Side-chain swaps in a nanobody against ribosome-binding factor A

The target is bacterial ribosome-binding factor A: MARIRIGRLESELTKIITRTISAKLRDKNLAFITIRNLELSNDMSYAKIFYTFIGKMNKKNVQTALEKSSGVFKSEIAKAKFMRKIPNLIFQFDDISEKTRSLDDIFEKIHAEQDKNENT

The starting nanobody, numbered sequentially like the target: EVQLLESGGGLVQAGDSLRLSCAASGRTRGIYIMGWFRQAPGKEREFVAAINLIIGITYYADSVKGRFTISRDNAKNTVYLQMNSLKPEDTAIYYCAAMQSLYSTSSNIVLQFDYWGQGTQVTVSS

Folding the sequences together gives this model.
């Protein structure tokens, strides 16, 4: 039950983040960004937002543009009125490598294939 | 619900120019990025060029930079690929693609594009 609610909130947050980028933000550094994944903490205090981009964009400039836009993202989340507490937003570049799928460095836990059952 | 139709392919000689067009129809509102990909026989589909339709910023694969130019005519829902100084290795089927969603769990750039045209053949003879 709690896991299903988190997944629905993650889906709603993802929709708002992507729509805000495409509809509200006009920063050139965000022109080719793609949101890959969003992970909301269990207590909903923060959301990690993983992104990549097409081509050889300047990673620092993209990261700075996202962080500067945090207030716009939070305002759009608040307008949707589906959460009581607005999570802090943590943006992380997710290179295309499969390093987080590799269990060699964290072989005691892990399994972590993203099963996408909730978003269809 | 978005249809993409490429045109302008053909047979040309090395050094020639060719201009491809891609017309979008259907529910085109909100298309954010359009681009061109190509696929040579026996090879995987590879990225060629993209344009952000809102801001007008372009990006090119290294293999075509300086020779190819992507542009747009938003009034006609059309993007173009001007291909100059064509080489035999540019021979491929060229596909137009569109991205309406900025969300994708795939690391494969091809799978990040939501809509695809059927392709147009470009053949460059030496």
């Amino acid at each position: 039950m709690a896991r299903i609610r988190i997944g629905r909130l993650e889906s709603e947050l993802t929709k708002i983040i992507t729509r805000t980028i495409s509809a509200k933000l006009r920063d050139k550094n965000l022109a080719f960004i793609t949101i890959r994944n969003l992970e909301l903490s269990n207590d909903m205090s923060y959301a990690k937002i993983f992104y990549t981009f097409i081509g050889k964009m300047n990673k620092k400039n993209v990261q700075t543009a996202l962080e500067k836009s945090s207030g716009v993202f939070k305002s759009e989340i608040a307008k949707a009125k589906f959460m009581r507490k607005i999570p802090n937003l943590i943006f992380q570049f997710d290179d295309i490598s499969e390093k987080t799928r590799s269990l060699d460095d964290i072989f005691e836990k892990i399994h972590a294939e993203q099963d996408k059952n909730e978003n269809t | 619900e978005v249809q993409l139709l490429e045109s302008g392919g053909g047979l040309v000689q090395a050094g020639d120019s060719l201009r491809l067009s891609c017309a979008a129809s259907g529910r085109t509102r909100g298309i954010y990025i359009m681009g061109w990909f190509r696929q040579a026989p026996g090879k995987e589909r590879e990225f060629v060029a993209a344009i952000n339709l809102i801001i007008g910023i372009t990006y090119y694969a290294d293999s075509v930079k300086g020779r190819f130019t992507i542009s747009r005519d938003n009034a006609k829902n059309t993007v173009y690929l001007q291909m100059n100084s064509l080489k035999p290795e540019d021979t491929a089927i060229y596909y137009c693609a569109a991205m309406q969603s900025l969300y994708s769990t795939s690391s494969n750039i091809v799978l990040q594009f939501d809509y695809w045209g059927q392709g147009t053949q470009v053949t460059v003879s030496s």

The structures and effects described here come from computer prediction, and nothing was measured.

What does S107E+Q112N, in the binder's CDR3, do to the starting design, which serves as the first reference? Predicted affinity decreases sharply. In the reference, S107 rests against target I96, while Q112 both touches and hydrogen-bonds to target T34. The mutant cannot be placed reliably, so its contacts are unknown. Asparagine is one carbon shorter than glutamine and may not reach T34, but the two swaps are not tested separately.

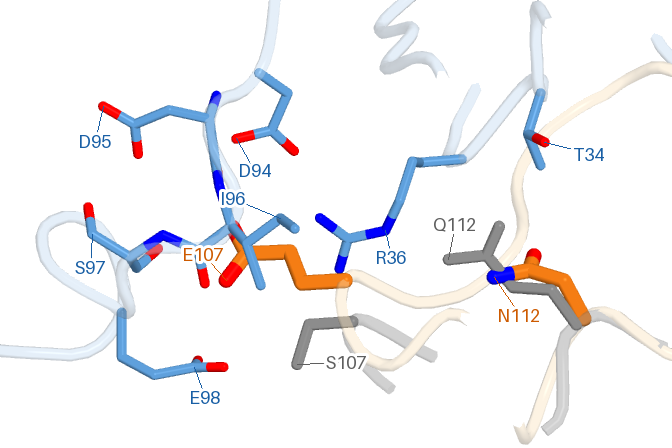
S107E+Q112N overlaid on the reference pose near target T34, R36 and I96, with old side chains gray, new ones orange and target residues blue. Each close-up shows one of several predicted models, with close polar atoms joined by dashes; the text counts only contacts that most of the models share.

How does the binder fare with A50W in CDR2 and I109R in CDR3? The pair is predicted to be very harmful, and no convincing complex emerges. Binder A50 only grazes target F32, and binder I109 lies against target I54. Tryptophan may need more room than the alanine site offers, and arginine brings charge to a hydrophobic contact. Either could be responsible.

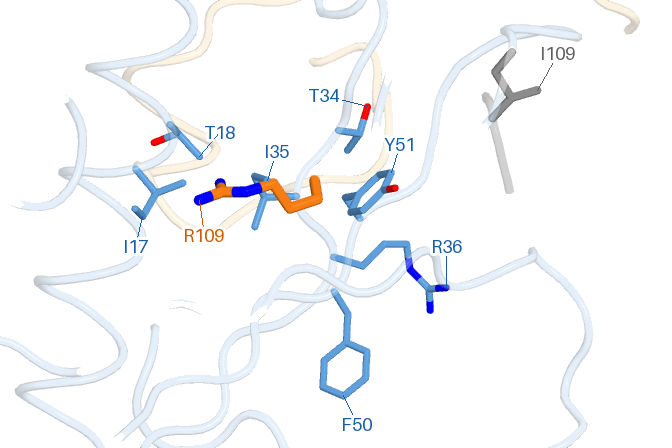
I109R overlaid on the reference pose, with target T34, I35 and R36.

What follows from I54R in the binder's CDR2? Predicted affinity increases. The isoleucine lay against target R26, whereas the arginine hydrogen-bonds to the backbone of target S22 and L25 and touches A23. Here a target helix ends, and exposed carbonyls probably suit arginine well enough to outweigh the like charge of nearby R26. Binder Y32 also gains a backbone partner in target I33, and binder L102 now touches target I35. This mutant becomes the reference.

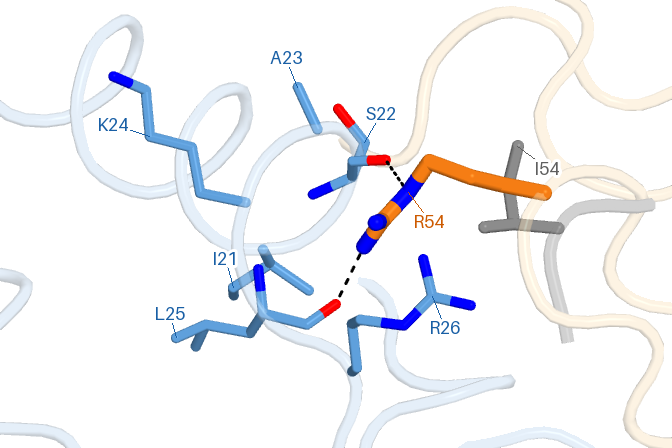
I54R beside target S22, A23, L25 and R26.

And if I55L+I57S is added in the same loop? It is predicted to be helpful, and both swaps join the reference. Binder L55 keeps the isoleucine's contacts with target R26 and A31. The smaller S57 gives up target K28 and A31 and sits against F32, while binder R54 adds a hydrogen bond to the backbone of target I21. The loop may settle more snugly, though neither swap can be credited alone.

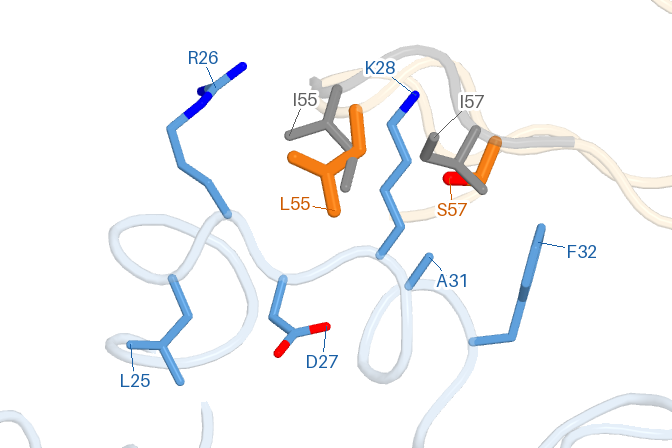
I55L+I57S with target R26, K28, A31 and F32.

What is the effect of two prolines in CDR3, L102P+T105P? Predicted affinity increases, making this the new reference. Binder P102 still nestles against target T18, I21 and S22 and keeps its backbone hydrogen bond with I35, though it loses leucine's packing there. P105 preserves the backbone bond to target R36. Binder Y32 gains contact with target I21, and Y103 leaves target I35 and R36. With so little added contact, a plausible explanation is that one or both prolines stiffen the loop in its bound shape.

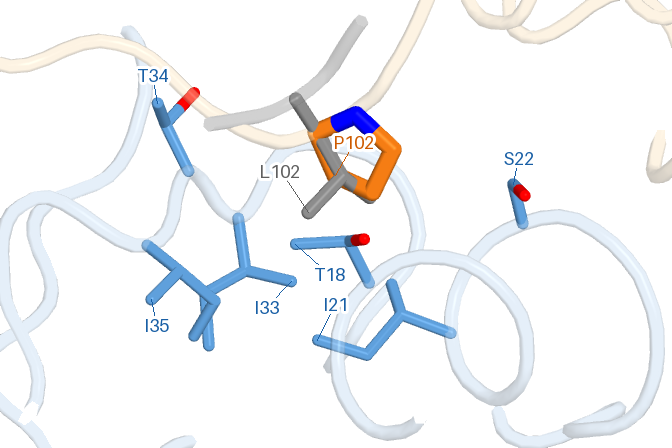
L102P among target T18, I21, S22 and I35.

Where does Y32S+S106K leave the binder? Predicted affinity decreases, so the reference stands. In CDR1, Y32 leans on target I21 and S22 and hydrogen-bonds to the backbone of L30, A31 and I33. Serine merely brushes S22. In CDR3, position 106 hardly meets target R36 as either serine or lysine. The missing tyrosine is the likelier cause, and new contacts from binder Y103 to target T18 and I35 apparently do not compensate.

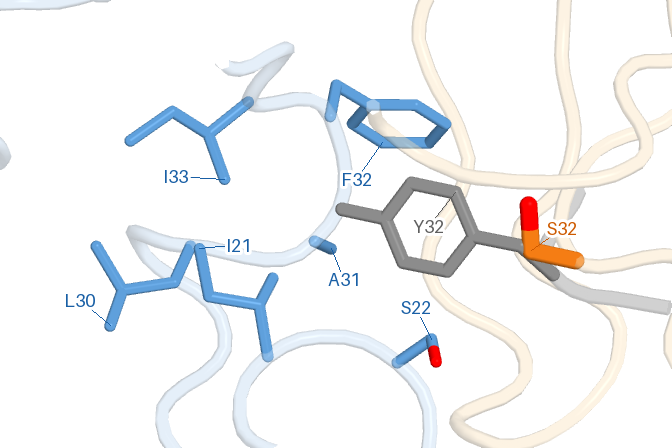
Y32S facing target I21, S22, L30, A31 and I33.

What about I33M in CDR1 together with S106W in CDR3? A large loss of affinity is predicted, with no dependable model of the complex. Binder I33 normally sits against target F32, and S106 is at the fringe of target R36. Flexible methionine may support the phenylalanine less well than branched isoleucine, or tryptophan may crowd the fringe. This mutant cannot distinguish the two.

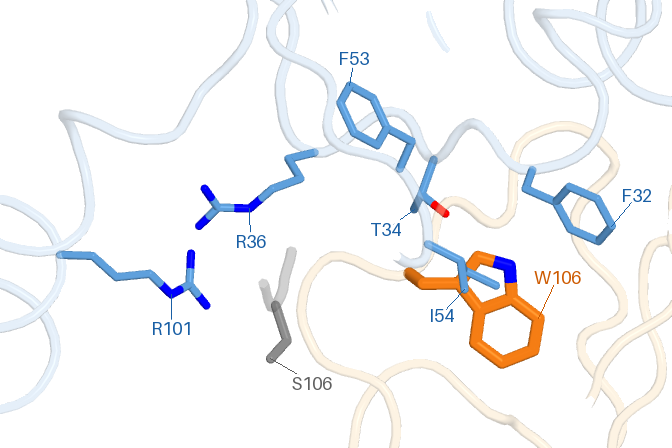
S106W overlaid on the reference pose, near target T34, R36 and F53.

How does one aromatic residue compare with another in Y59W? The swap is predicted to be highly harmful. Binder Y59, in CDR2, covers target F32, I54 and G55 and hydrogen-bonds to the backbone of K56. The tryptophan mutant has no trustworthy pose. Since this is the only change, the larger double ring itself seems a poor fit against this target loop.

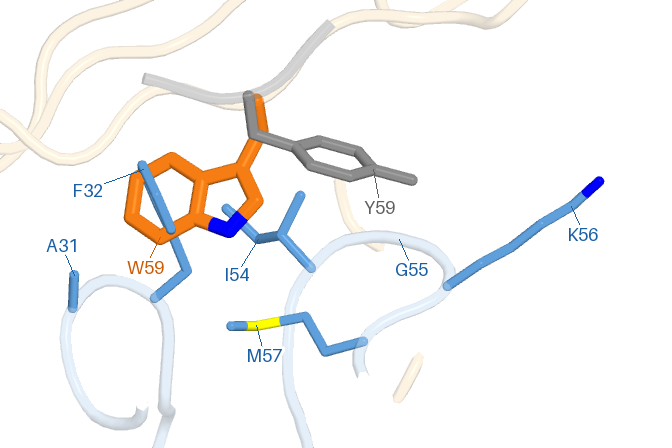
Y59W overlaid on the reference pose, with target F32, I54, G55 and K56.

What happens when CDR2 takes I51E+R54Y? Predicted affinity decreases steeply, and the binding position becomes uncertain. Binder I51 scarcely reaches target F32, but this position usually faces into the nanobody, where a charge could disturb the loop. Tyrosine is also unlikely to reproduce the hydrogen bonds from binder R54 to the backbone of target I21, S22 and L25. Both explanations remain open.

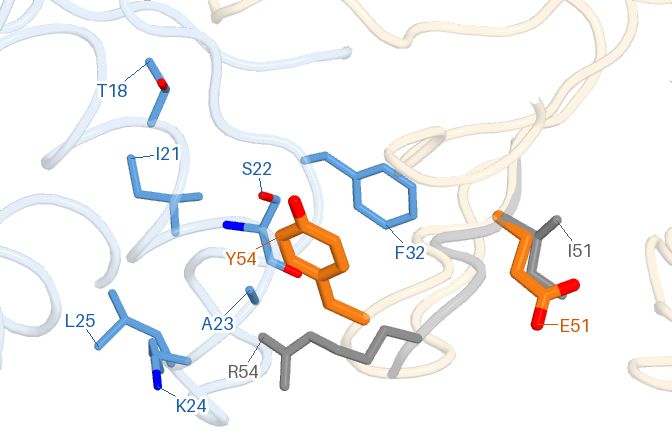
R54Y+I51E overlaid on the reference pose, with target I21, S22, L25 and F32.

Binder position 55 lies beside target R26, so what does L55D do? It is predicted to be strongly harmful. Leucine rests on R26 and A31, while the aspartate mutant yields no credible complex. A salt bridge might look attractive on paper, but this site appears to favor nonpolar packing, and target D27 is also close enough that repulsion is possible.

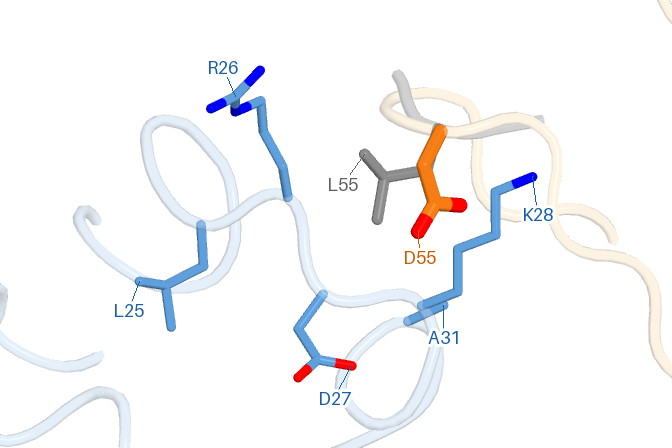
L55D overlaid on the reference pose, beside target R26, D27 and A31.

What comes of Y59Q+S107E? The combination is predicted to be harmless, with no clear gain, and the reference is kept. Binder Q59 retains target F32, G55 and the bond to the K56 backbone, losing only I54. Binder S107 had been resting on target R36, and glutamate only skims R36, I96 and S97. Binder M99 and Y103 pick up target T34 and I35, respectively. Tolerance of S107E here casts suspicion on Q112N in the first mutant, although the background differs.

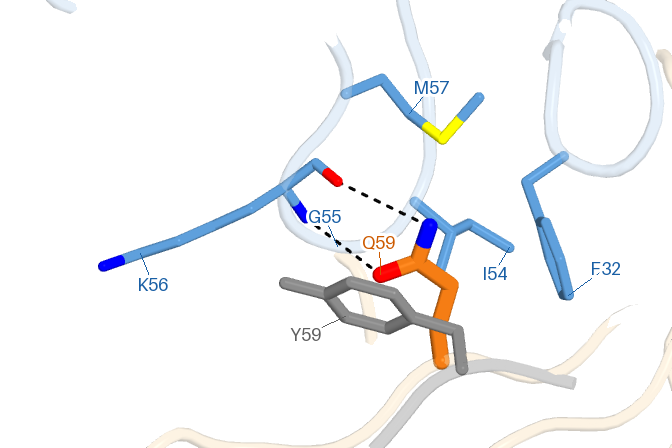
Y59Q against target F32, I54, G55 and K56.

How does CDR3 respond to P102H+Q112D? Predicted affinity decreases greatly. Binder H102 keeps the proline's contacts and adds a hydrogen bond to the backbone of target I33, and binder S104 and S106 gain backbone bonds to target R36. However, D112 loses glutamine's hydrogen bond to target T34 and is left with a faint touch, and binder Y32 slips off target I21. Those losses, or a looser loop without proline, may outweigh the extra bonds.

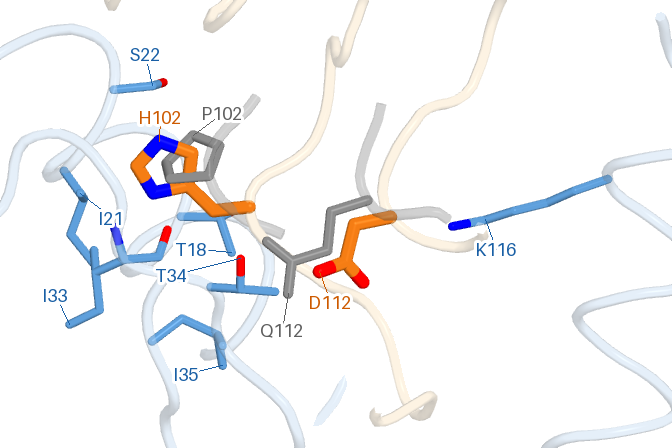
P102H+Q112D with target T18, I21, S22, I33 and T34.

What does the single swap R54S show? It is predicted to be severely harmful, leaving no reliable pose. Binder R54 reaches the backbone of target I21, S22 and L25 and lies along S22 and A23. Serine can form hydrogen bonds too, but is probably far too short to span them. Together with the earlier gain over isoleucine, this singles out arginine as valuable here.

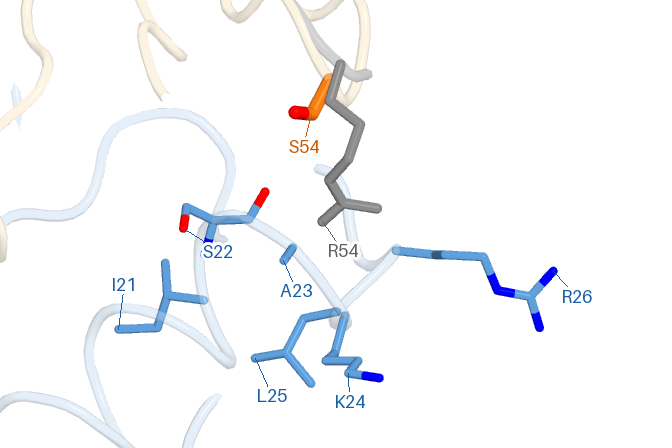
R54S overlaid on the reference pose, near target I21, S22, A23 and L25.

What is the result of Y32L in CDR1 plus S104P in CDR3? Predicted affinity decreases heavily, and the complex is no longer well defined. Leucine lacks the hydroxyl with which binder Y32 bonds to the target backbone. Binder S104 pairs its own backbone with that of target I35, and proline, having no amide hydrogen, could break that pairing. Either swap might account for the result.

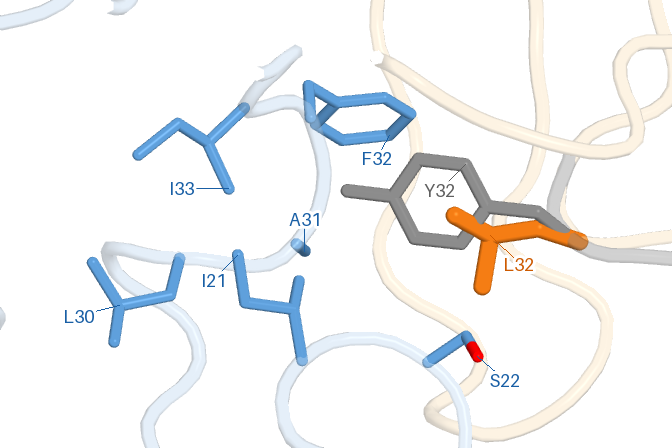
Y32L overlaid on the reference pose, with target I21, S22, L30, A31 and I33.

How does Y59T+S106Q compare with the reference? Predicted affinity is essentially unchanged, and the swaps are not carried forward. Binder T59 still touches target F32 and I54 but gives up G55 and the bond to K56. Q106, like serine, stays at the edge of target R36, and binder Y103 gains target T18. Position 59 thus seems to accept smaller residues more readily than a larger one, even without that hydrogen bond.

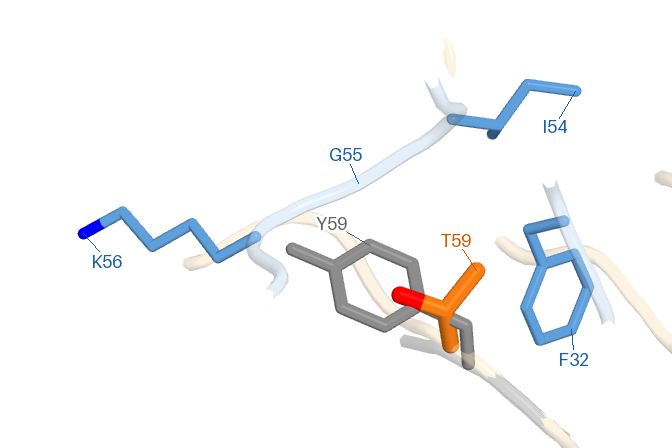
Y59T next to target F32, I54, G55 and K56.

What do two branched residues do in L55V+P102T? The pair is predicted to be very harmful. Binder V55 still touches target R26 but falls short of A31. T102 keeps target T18, S22 and the backbone bond with I35, and adds a hydrogen bond to the T18 backbone. Yet both it and binder Y32 lose target I21. Thinner packing at these nonpolar spots may be the cost, though the swaps' shares are unknown.

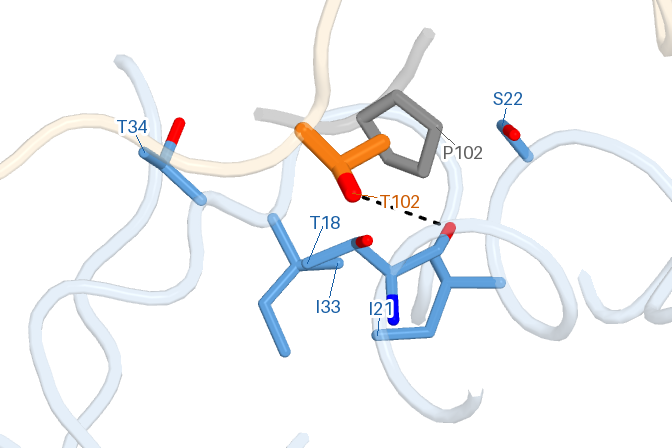
P102T beside target T18, I21 and S22.

How does an aromatic ring fare in L55Y? Predicted affinity decreases. Tyrosine keeps target R26 and A31, extends to D27 and K28, and hydrogen-bonds to the backbone of L25 and R26. Meanwhile, neighboring binder R54 trades its backbone bond with target I21 for one with A23. The bulkier ring may nudge the arginine from its preferred position, but the contacts alone do not clearly explain the decline.

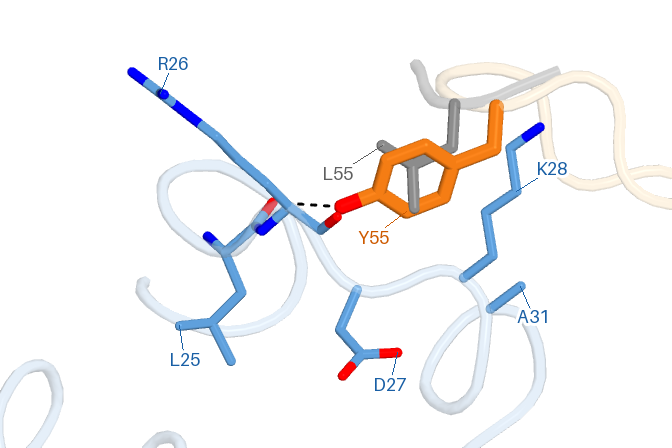
L55Y along target L25, R26, D27, K28 and A31.

What happens with L55G in CDR2 and P105Y in CDR3? Predicted affinity decreases sharply, and the binder shifts on the target. G55 makes no lasting contact, where leucine had R26 and A31. Y105 lies against target I106 instead of bonding to R36 through its backbone, and binder R54 loses all its bonds to the target backbone. Either swap could have unseated the binder, so the reference is retained.

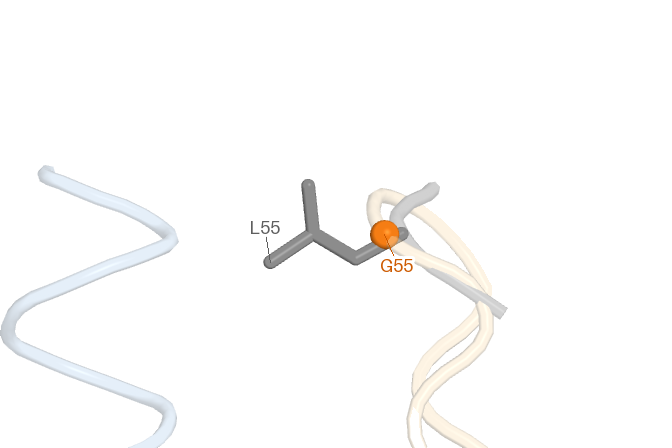
L55G with the old binder overlaid on the new pose, where no target residue is near enough to be drawn.

The best design overall carries I54R+I55L+I57S+L102P+T105P. Its predicted affinity is far above that of the starting nanobody, and its interface is modelled with confidence.

Its sequence is: EVQLLESGGGLVQAGDSLRLSCAASGRTRGIYIMGWFRQAPGKEREFVAAINLRLGSTYYADSVKGRFTISRDNAKNTVYLQMNSLKPEDTAIYYCAAMQSPYSPSSNIVLQFDYWGQGTQVTVSS

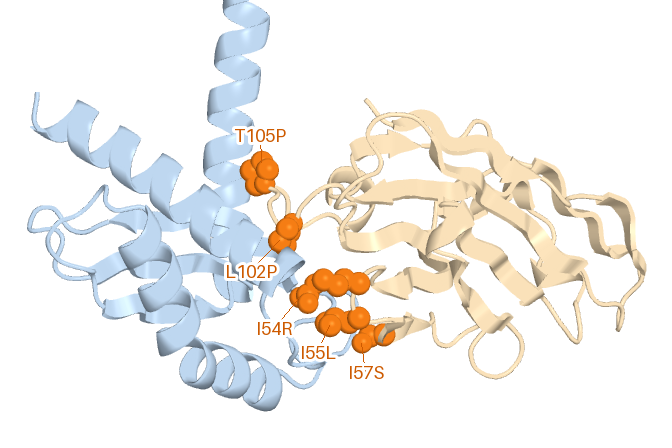
The whole final complex, with the target pale blue, the binder pale orange and the side chains that differ from the start as orange spheres.

What does this target want from a binder? Around target I21 to I33, the predictions favor side chains that reach exposed backbone: arginine at binder position 54 and, on evidence from paired swaps, tyrosine at 32. Beside them, a medium-sized nonpolar residue suits position 55, with leucine preferred to aspartate or tyrosine.

Along the target strand at T34 to R36, the predictions favor keeping the backbone bonds from binder positions 102, 104 and 105, with prolines at 102 and 105 and a glutamine long enough to reach T34 from 112. Target F32 is surrounded by binder I33, A50, N52, S57 and Y59, and target I54 by binder F47, Y59, I109 and F113. Binder D62 pairs with target K56, though that salt bridge is never tested.

There is some freedom in the binder at 59, where glutamine or threonine is tolerated, and in polar residues at 106 and 107. The predictions argue against tryptophan at 59 and serine at 54 and, less certainly, against shortening 32 or 112 or putting proline at 104. Extra hydrogen bonds are not favored for their own sake, since several mutants gain them and still lose predicted affinity.